# Nanobody variants against a putative bacterial aminoglycoside nucleotidyltransferase

Target, a putative aminoglycoside nucleotidyltransferase: MITEKDAIDLIMLAEELEINVFIDGGWGVDALLGEQTREHQDIDLFVEERQAVRFIHALHQQGFKERTETYSTPQHIVFTDADGRTVDLHLFTYTSERKIVFEGAIYPADTFNGEGCIGRKKVSCIPPQVQVAFHTGYVFDENDIKDVLALCYHFHIPIPEEYKPYAK

Starting nanobody: QGQLVESGGGLVQPGGSLRLSCADAGSISSHNPLAWYRQAPGKERELVASILADGSAIYADFVKGRFTISRDNAKSTLYLQMNSLKPEDTAMYYCARPKGQFKSSYLYWGQGTRVTVSA

The predicted pose of the binder on its target:
């Protein structure tokens, strides 16, 4: 579990080191909504590759250790601690036009321009329209449904076709 | 639906060309990249190219200008034009929605199309 306090502590850790983090996943959705809507098993953080070594050292200092998963890549590293807190770290780079490259795929420059809050902490995250777009084209679960519908209702975003059966 | 179906693979001689297609790549927003990946026997799956709706693209280093990724948003179709093919390009080629920002999902990888480059 990553609690609200855990999320804030991790963001403040990065901020103290002048490391830019961008929140994705369920905590990113709740940050956009301004309230915690469900329990979260982990926190998804994007960090630029050039800052990664410093942030990873900071995570180690906090008792986090790398855990290899079937989906792990050099740009997607899972960290866990003795309390079962989990950080999904995602490493990206910028192109010269400030577009984002992650695991070889290219993303628009505005992919990380979202703003939200966890508690009273202002955070950078993936914006609502981008979150919704990224939740299409795969087999989704109950949390995906909750997150997508909450974003669509709150921000007046058209519900994607594959989610429409669950909106009623 | 999010099902991806690749086609256009086959046997070709070195120096030859193939054009791969991927149908039902989905409705493409400016933020939903599409990609081609490949996997040679005994190797990890690797990115070949990725493209955005505005045509911005990146290529793996091994492509070296030989391949061109493109998309036809009206037909929901992704293409890979492969020129100057080499034996090391022999692999199964997959179109995919790249993972990593929200959830890993192989369920939106196609079944692949085989490319064999041999004399």
């Amino acid at each position: 579990m990553i609690t609200e306090k855990d999320a804030i502590d991790l963001i403040m850790l990065a901020e103290e080191l002048e490391i830019n983090v961008f929140i994705d996943g369920g905590w990113g959705v709740d940050a956009l909504l301004g309230e915690q809507t469900r329990e979260h098993q982990d926190i998804d953080l994007f960090v630029e590759e050039r800052q990664a070594v410093r942030f990873i050292h900071a995570l180690h200092q906090q008792g986090f250790k790398e855990r290899t998963e079937t989906y792990s890549t050099p740009q997607h590293i899972v960290f866990t601690d003795a309390d079962g807190r989990t950080v999904d770290l995602h490493l990206f780079t910028y192109t010269s036009e400030r577009k984002i490259v992650f695991e070889g795929a290219i993303y628009p420059a505005d992919t990380f321009n979202g703003e939200g809050c966890i508690g009273r902490k202002k955070v950078s995250c993936i914006p609502p329209q981008v979150q919704v777009a990224f939740h299409t084209g795969y087999v989704f679960d109950e949390n995906d449904i909750k997150d997508v519908l909450a974003l669509c209702y709150h921000f007046h975003i058209p519900i994607p076709e594959e989610y429409k059966p669950y909106a009623k | 639906q999010g099902q991806l179906v690749e086609s256009g693979g086959g046997l070709v001689q070195p120096g030859g060309s193939l054009r791969l297609s991927c149908a039902d790549a989905g409705s493409i927003s400016s933020h939903n990249p599409l990609a081609w990946y490949r996997q040679a026997p005994g190797k990890e799956r690797e990115l070949v190219a990725s493209i955005l709706a505005d045509g911005s693209a990146i290529y793996a280093d091994f492509v070296k200008g030989r391949f061109t990724i493109s998309r036809d948003n009206a037909k929901s179709t992704l293409y890979l034009q492969m020129n100057s093919l080499k034996p090391e390009d022999t692999a199964m080629y997959y179109c995919a929605r790249p993972k990593g920002q929200f959830k890993s999902s192989y369920l939106y990888w196609g079944q692949g199309t085989r490319v064999t480059v041999s004399a």

The starting nanobody lays CDR2 against the target segment from Lys99 to Pro108. CDR1 meets the target helix bearing Val130, Ala133 and Phe134, while CDR3 reaches target Asp24 and the loop around Tyr138. Residues are numbered sequentially along each chain, not by an antibody scheme.

All structures and effects on binding are a prediction model's estimates, presumably sensible but never measured. Each variant is compared with its parent, the best design up to that point.

## CDR1 and CDR2 around target Ile106 and Ala133

The first variant changes binder Ile58 to Asp. In the parent, this CDR2 isoleucine rests against target Val101, Gly104, Ala105 and Ile106. Predicted affinity falls, and the edit is dropped. The model cannot place the variant reliably, but a short, charged side chain is probably a poor cover for this nonpolar patch.

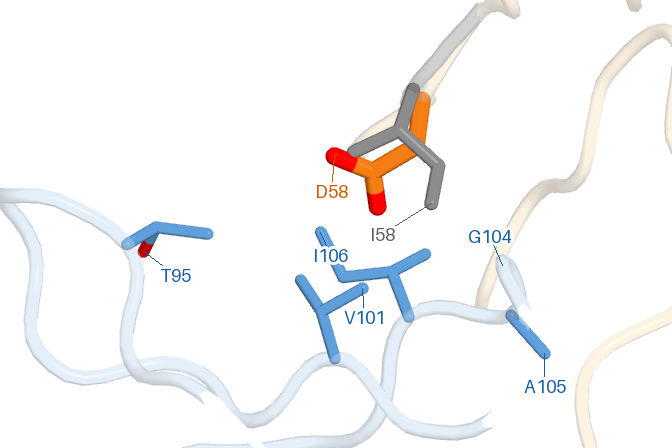
Ile58 to Asp, overlaid on the parent's pose, with the old side chain in gray, the new one in orange and target residues, including Val101 and Ile106, in blue. Throughout, dashed lines are the polar contacts of just the one model drawn; the text counts only contacts that most of the models share.

In CDR1, binder Pro33 to Tyr replaces a ring that lies against target Tyr107. The variant is expected to be a much weaker binder, so proline stays. No dependable bound structure emerges. Tyrosine may be too large for the space, and the loop may also miss proline's backbone restraint.

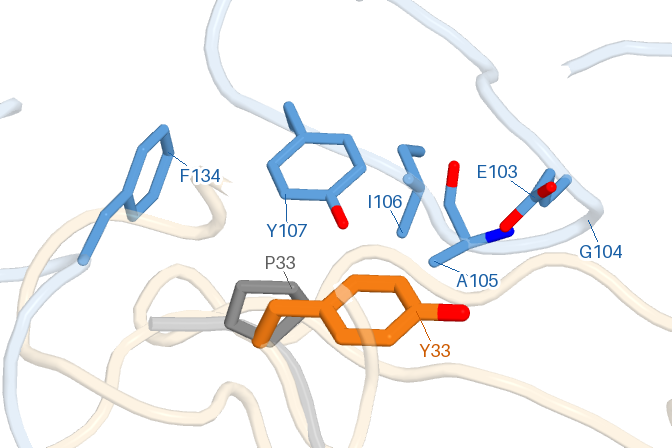
Pro33 to Tyr, overlaid on the parent's pose, near target Ile106, Tyr107 and Phe134.

Binder Leu52 to Tyr alters a CDR2 residue nestled against target Ile106, Tyr107 and Pro108. The edit is predicted to be very harmful and is not kept. The binding geometry becomes uncertain, plausibly because a long, rigid phenol cannot fit where the branched leucine sits.

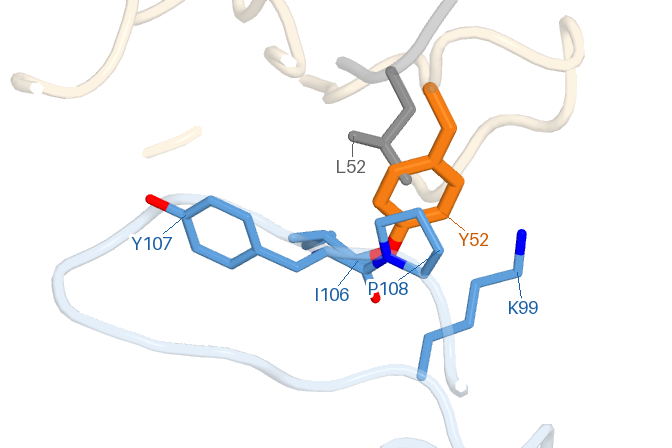
Leu52 to Tyr beside target Lys99, Ile106, Tyr107 and Pro108.

Binder Asn32 to Leu removes a CDR1 amide that hydrogen-bonds to target Thr136 and the backbone of Ala133. Predicted affinity rises, and this variant becomes the parent. Leu32 packs against target Ala133 and Phe134, suggesting that this helix face is better served by nonpolar cover than by hydrogen bonds for which water competes. Elsewhere, binder Lys103 gains a salt bridge to target Asp44, while binder His31 loses its contact with target Pro108 and its hydrogen bond to Asp110.

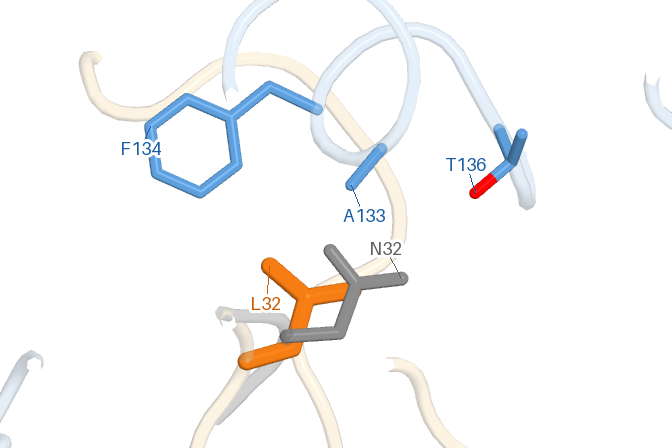
Asn32 to Leu beside target Ala133, Phe134 and Thr136.

## CDR3 at target Asp44

Binder Lys103 to Tyr replaces the lysine that now lies against target Asp44 and pairs with its charge. This is expected to reduce affinity sharply, and lysine is retained. The variant has no trustworthy pose. A neutral aromatic ring cannot form the salt bridge and likely suits these acidic surroundings less well than a flexible cation.

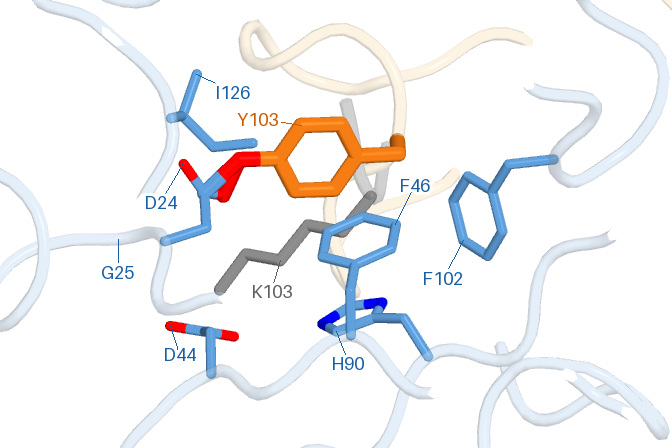
Lys103 to Tyr among target Asp24, Asp44, Phe46 and His90.

## The CDR2 face and the edge of CDR1

Binder Leu52 to Phe changes the side chain that still touches target Ile106, Tyr107 and Pro108. Predicted affinity falls steeply, leaving the parent in place. Again the complex is poorly defined. Because phenylalanine fares badly without tyrosine's hydroxyl, the size or flat shape of the ring is the likelier difficulty in both.

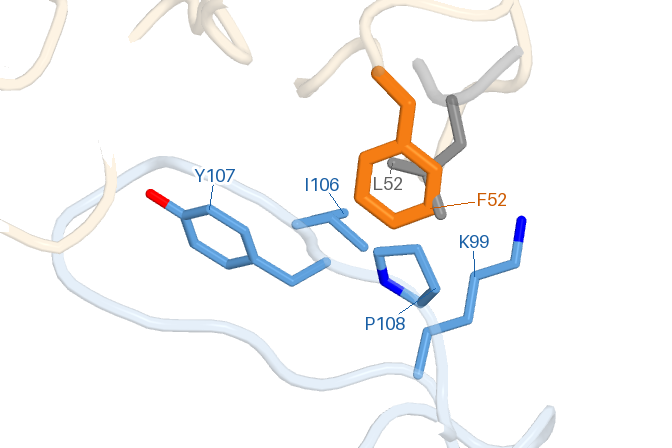
Leu52 to Phe with target Lys99, Ile106, Tyr107 and Pro108.

Binder Ile58 to Lys puts a positive charge where the parent contacts target Val101, Ala105 and Ile106. A far weaker binder is expected, and the variant is set aside. Its contacts cannot be assigned with confidence. The amine may be unwelcome over a nonpolar patch on a target segment that already carries Lys99.

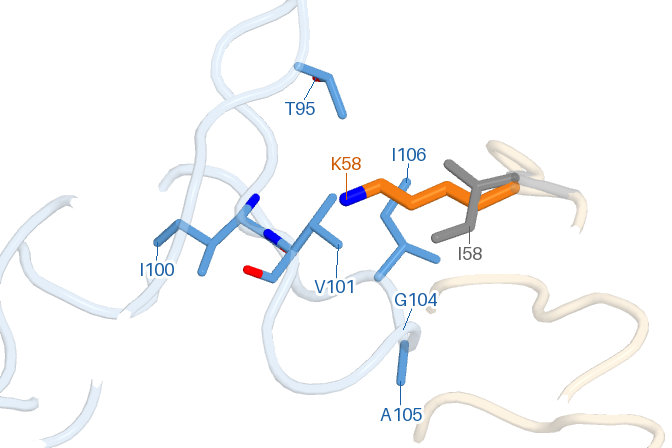
Ile58 to Lys, overlaid on the parent's pose, near target Val101, Ala105 and Ile106.

Binder Leu52 to Asn swaps the hydrocarbon facing target Ile106, Tyr107 and Pro108 for an amide of roughly similar shape. The edit is predicted to be strongly harmful and is discarded. The model settles on no convincing arrangement. Together with the aromatic variants, this suggests that the position needs both nonpolar character and a leucine-like shape.

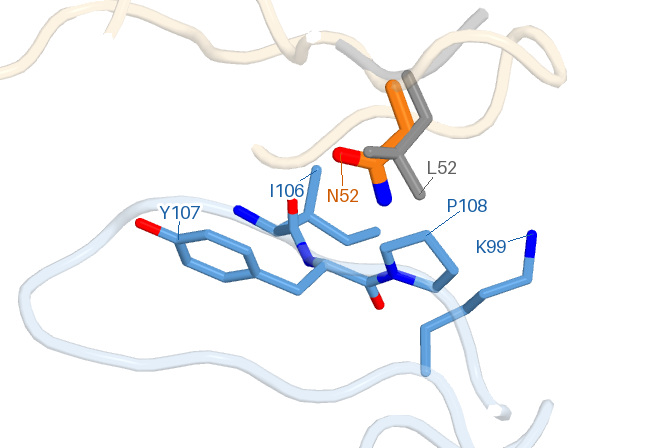
Leu52 to Asn, overlaid on the parent's pose, near target Ile106, Tyr107 and Pro108.

Binder Ala57 to Val enlarges a CDR2 residue that only grazes target Ile106. Predicted affinity falls a long way, so alanine remains. There is no reliable pose, and so faint a contact does not explain the loss. A branched side chain might disturb the conformation of CDR2 itself.

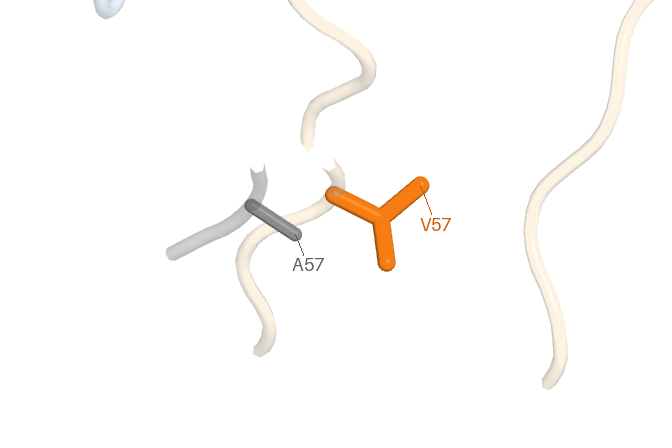
Ala57 to Val, with no target residue near enough to be drawn.

Binder Ile58 to Thr keeps a branched side chain opposite target Val101, Ala105 and Ile106, but makes it shorter and more polar. This is expected to reduce affinity greatly, and the parent stands. The variant's placement is unresolved. Like aspartate, threonine may lack the reach to cover the patch.

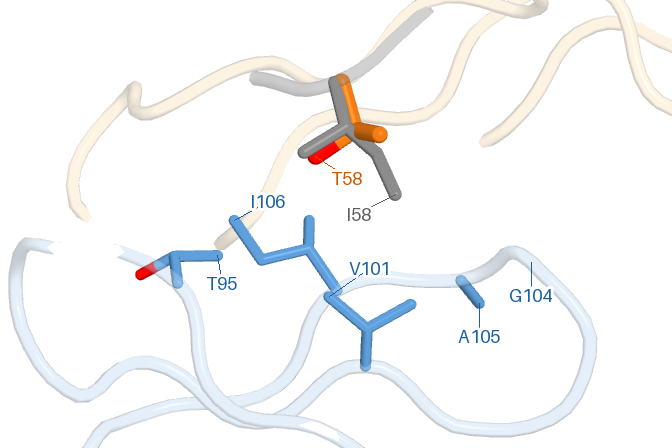
Ile58 to Thr, overlaid on the parent's pose, near target Val101, Ala105 and Ile106.

In CDR1, binder Ser29 to Phe adds a large ring at a position that just brushes target Ala133. The variant is expected to be a much weaker binder and is not carried forward. Phe29 finds no lasting partner on the target, and the salt bridge from binder Lys103 to target Asp44 disappears. The effect may be indirect, since the local contacts do not account for its size.

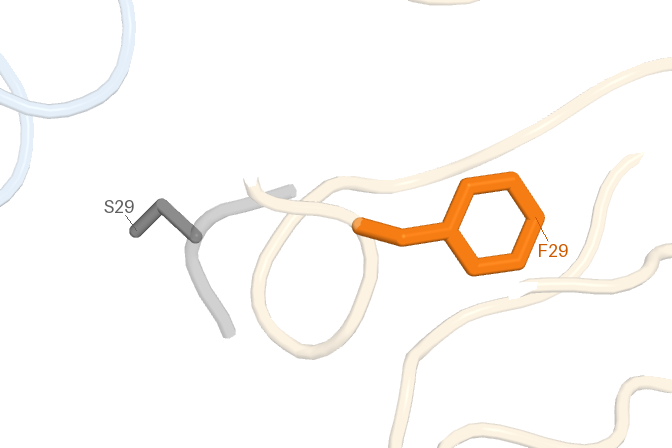
Ser29 to Phe, with the parent overlaid on the variant's pose and no target residue near enough to be drawn.

Binder Ile58 to Glu introduces an acid in place of the isoleucine touching target Val101, Ala105 and Ile106. Predicted affinity rises greatly, and the variant, carrying Leu32 and Glu58, becomes the parent. Glu58 lies against target Val101 and Ile106, and the nanobody shifts on the target. Binder Leu47 and Pro98 now meet target Ala105. Binder Gln101 gains packing against target Asp24, giving up its contacts with target His135 and its backbone hydrogen bond to Phe134.

Glutamate's extra methylene may preserve packing that aspartate and threonine cannot, while letting the charge reach solvent. Its negative charge may also suit this segment better than the positive charge of lysine. No salt bridge to Glu58 appears, however, and the benefit could come largely from the shifted pose.

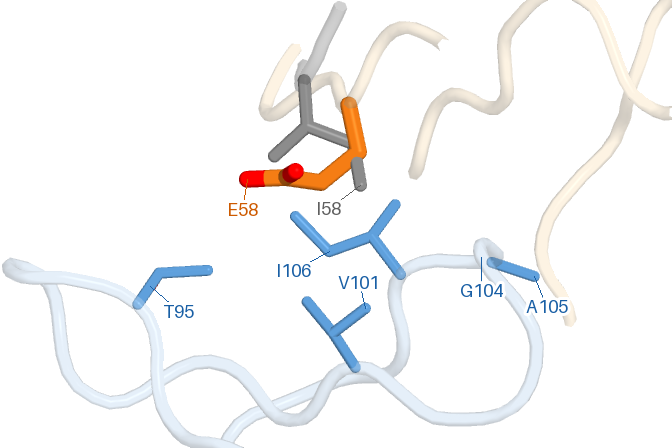
Ile58 to Glu beside target Thr95, Val101, Ala105 and Ile106.

## CDR3 near target Asp24 and Tyr138

Binder Gln101 to Pro replaces a residue that hydrogen-bonds to target Asp24 and leans on both Asp24 and Phe46. The edit is predicted to be harmless but no real help, so the parent keeps glutamine. Pro101 sits against target Phe46, His90 and Phe134, and binder Phe102 picks up target His135. Packing against these rings seems to offset the lost hydrogen bond.

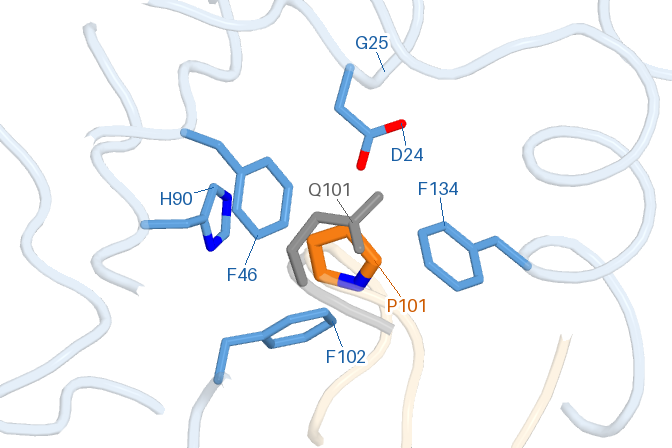
Gln101 to Pro among target Asp24, Phe46, His90 and Phe134.

Binder Ser104 to Trp places the largest side chain at a position with no persistent target contact. Predicted affinity falls sharply, and serine stays. The model offers no secure pose, and there is no lost serine contact to explain the result. The indole may crowd the nearby target loop or reshape CDR3.

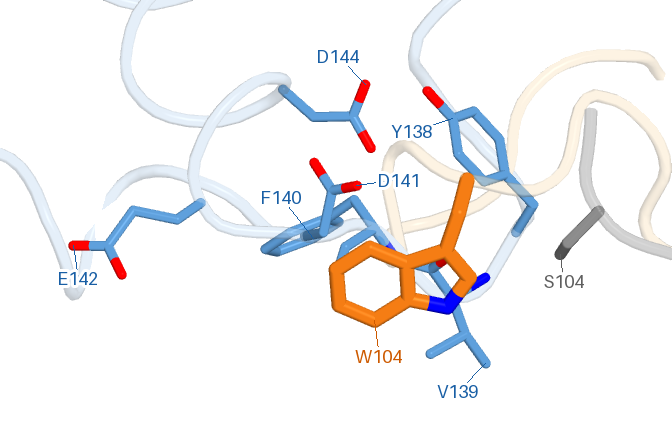
Ser104 to Trp, overlaid on the parent's pose, near target Tyr138, Val139, Phe140 and Asp144.

## Contacts around target Tyr107

Binder Leu52 to Asn recurs in the Glu58 parent, where the leucine touches target Lys99 as well as Ile106, Tyr107 and Pro108. The edit is again expected to reduce affinity severely and is rejected. With no well-defined complex, the simplest reading is that the shifted pose still depends on nonpolar packing here.

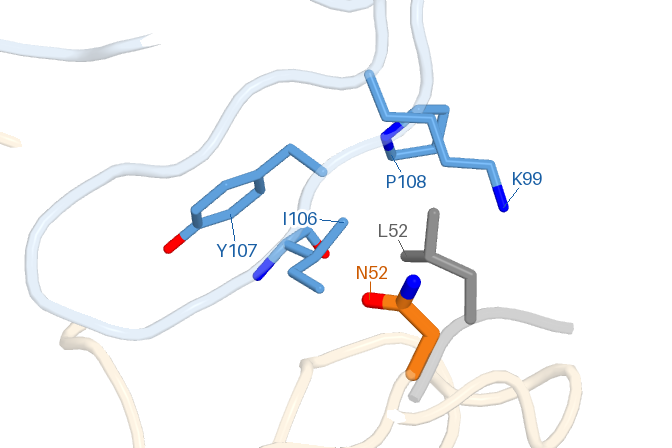
Leu52 to Asn beside target Lys99, Ile106, Tyr107 and Pro108.

Binder Pro33 to Tyr also recurs, with the proline now resting on target Ile106 as well as Tyr107. It is predicted to be highly harmful, and the parent is unchanged. The bound arrangement is once more uncertain. A similar loss in both backgrounds points to a need for proline's compactness, its rigidity or both.

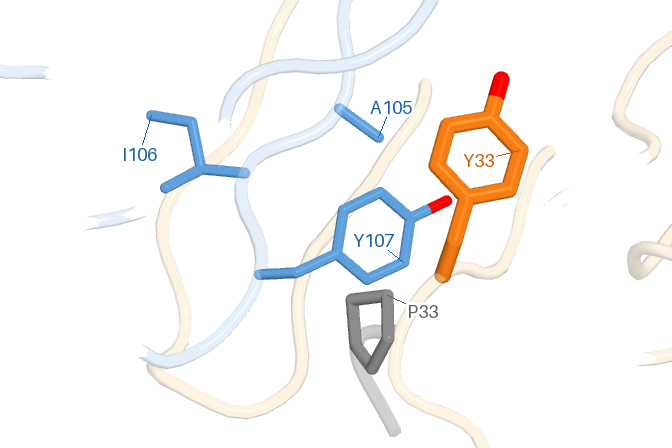
Pro33 to Tyr beside target Ala105, Ile106 and Tyr107.

## The interface as a whole

The best design combines Asn32 to Leu with Ile58 to Glu. It is expected to be a much stronger binder than the starting nanobody, and its interface is modelled with confidence.

Final nanobody: QGQLVESGGGLVQPGGSLRLSCADAGSISSHLPLAWYRQAPGKERELVASILADGSAEYADFVKGRFTISRDNAKSTLYLQMNSLKPEDTAMYYCARPKGQFKSSYLYWGQGTRVTVSA

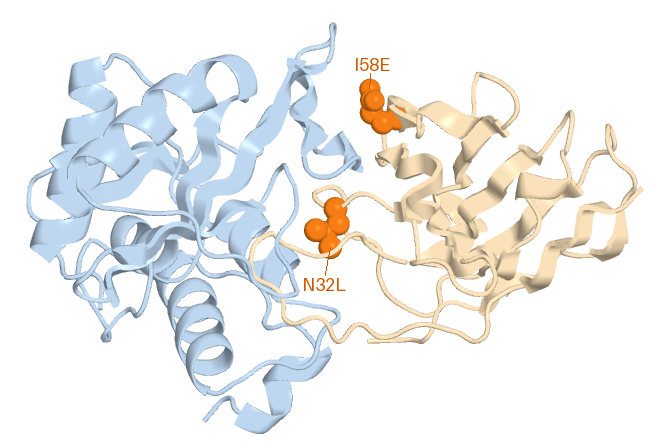
The final complex, with the target in pale blue, the binder in pale orange and the changed side chains, Leu32 and Glu58, as orange spheres.

The predictions favor compact, nonpolar side chains at the center of this interface: binder Leu52 and Pro33 against target Ile106 and Tyr107, and binder Leu32 against target Ala133 and Phe134. At binder position 58 they favor glutamate, lying across target Val101 and Ile106, over isoleucine, and isoleucine over aspartate, threonine or lysine. Polar contacts border this core, from binder Asp54 and Ser56 to target Lys99 and from binder Ser50 to the backbone of target Ile106, although no variant tests them.

In the binder's CDR3, position 101 accepts either glutamine's hydrogen bond or proline's packing. Lysine is favored over tyrosine at 103, though in the final model it rests on target Tyr138 rather than pairing with Asp44. The predictions argue against aromatic rings at binder positions 33 and 52, a polar amide at 52, and added hydrophobic bulk at 29, 57 and 104, where small residues are preferred even though they make little or no contact with the target.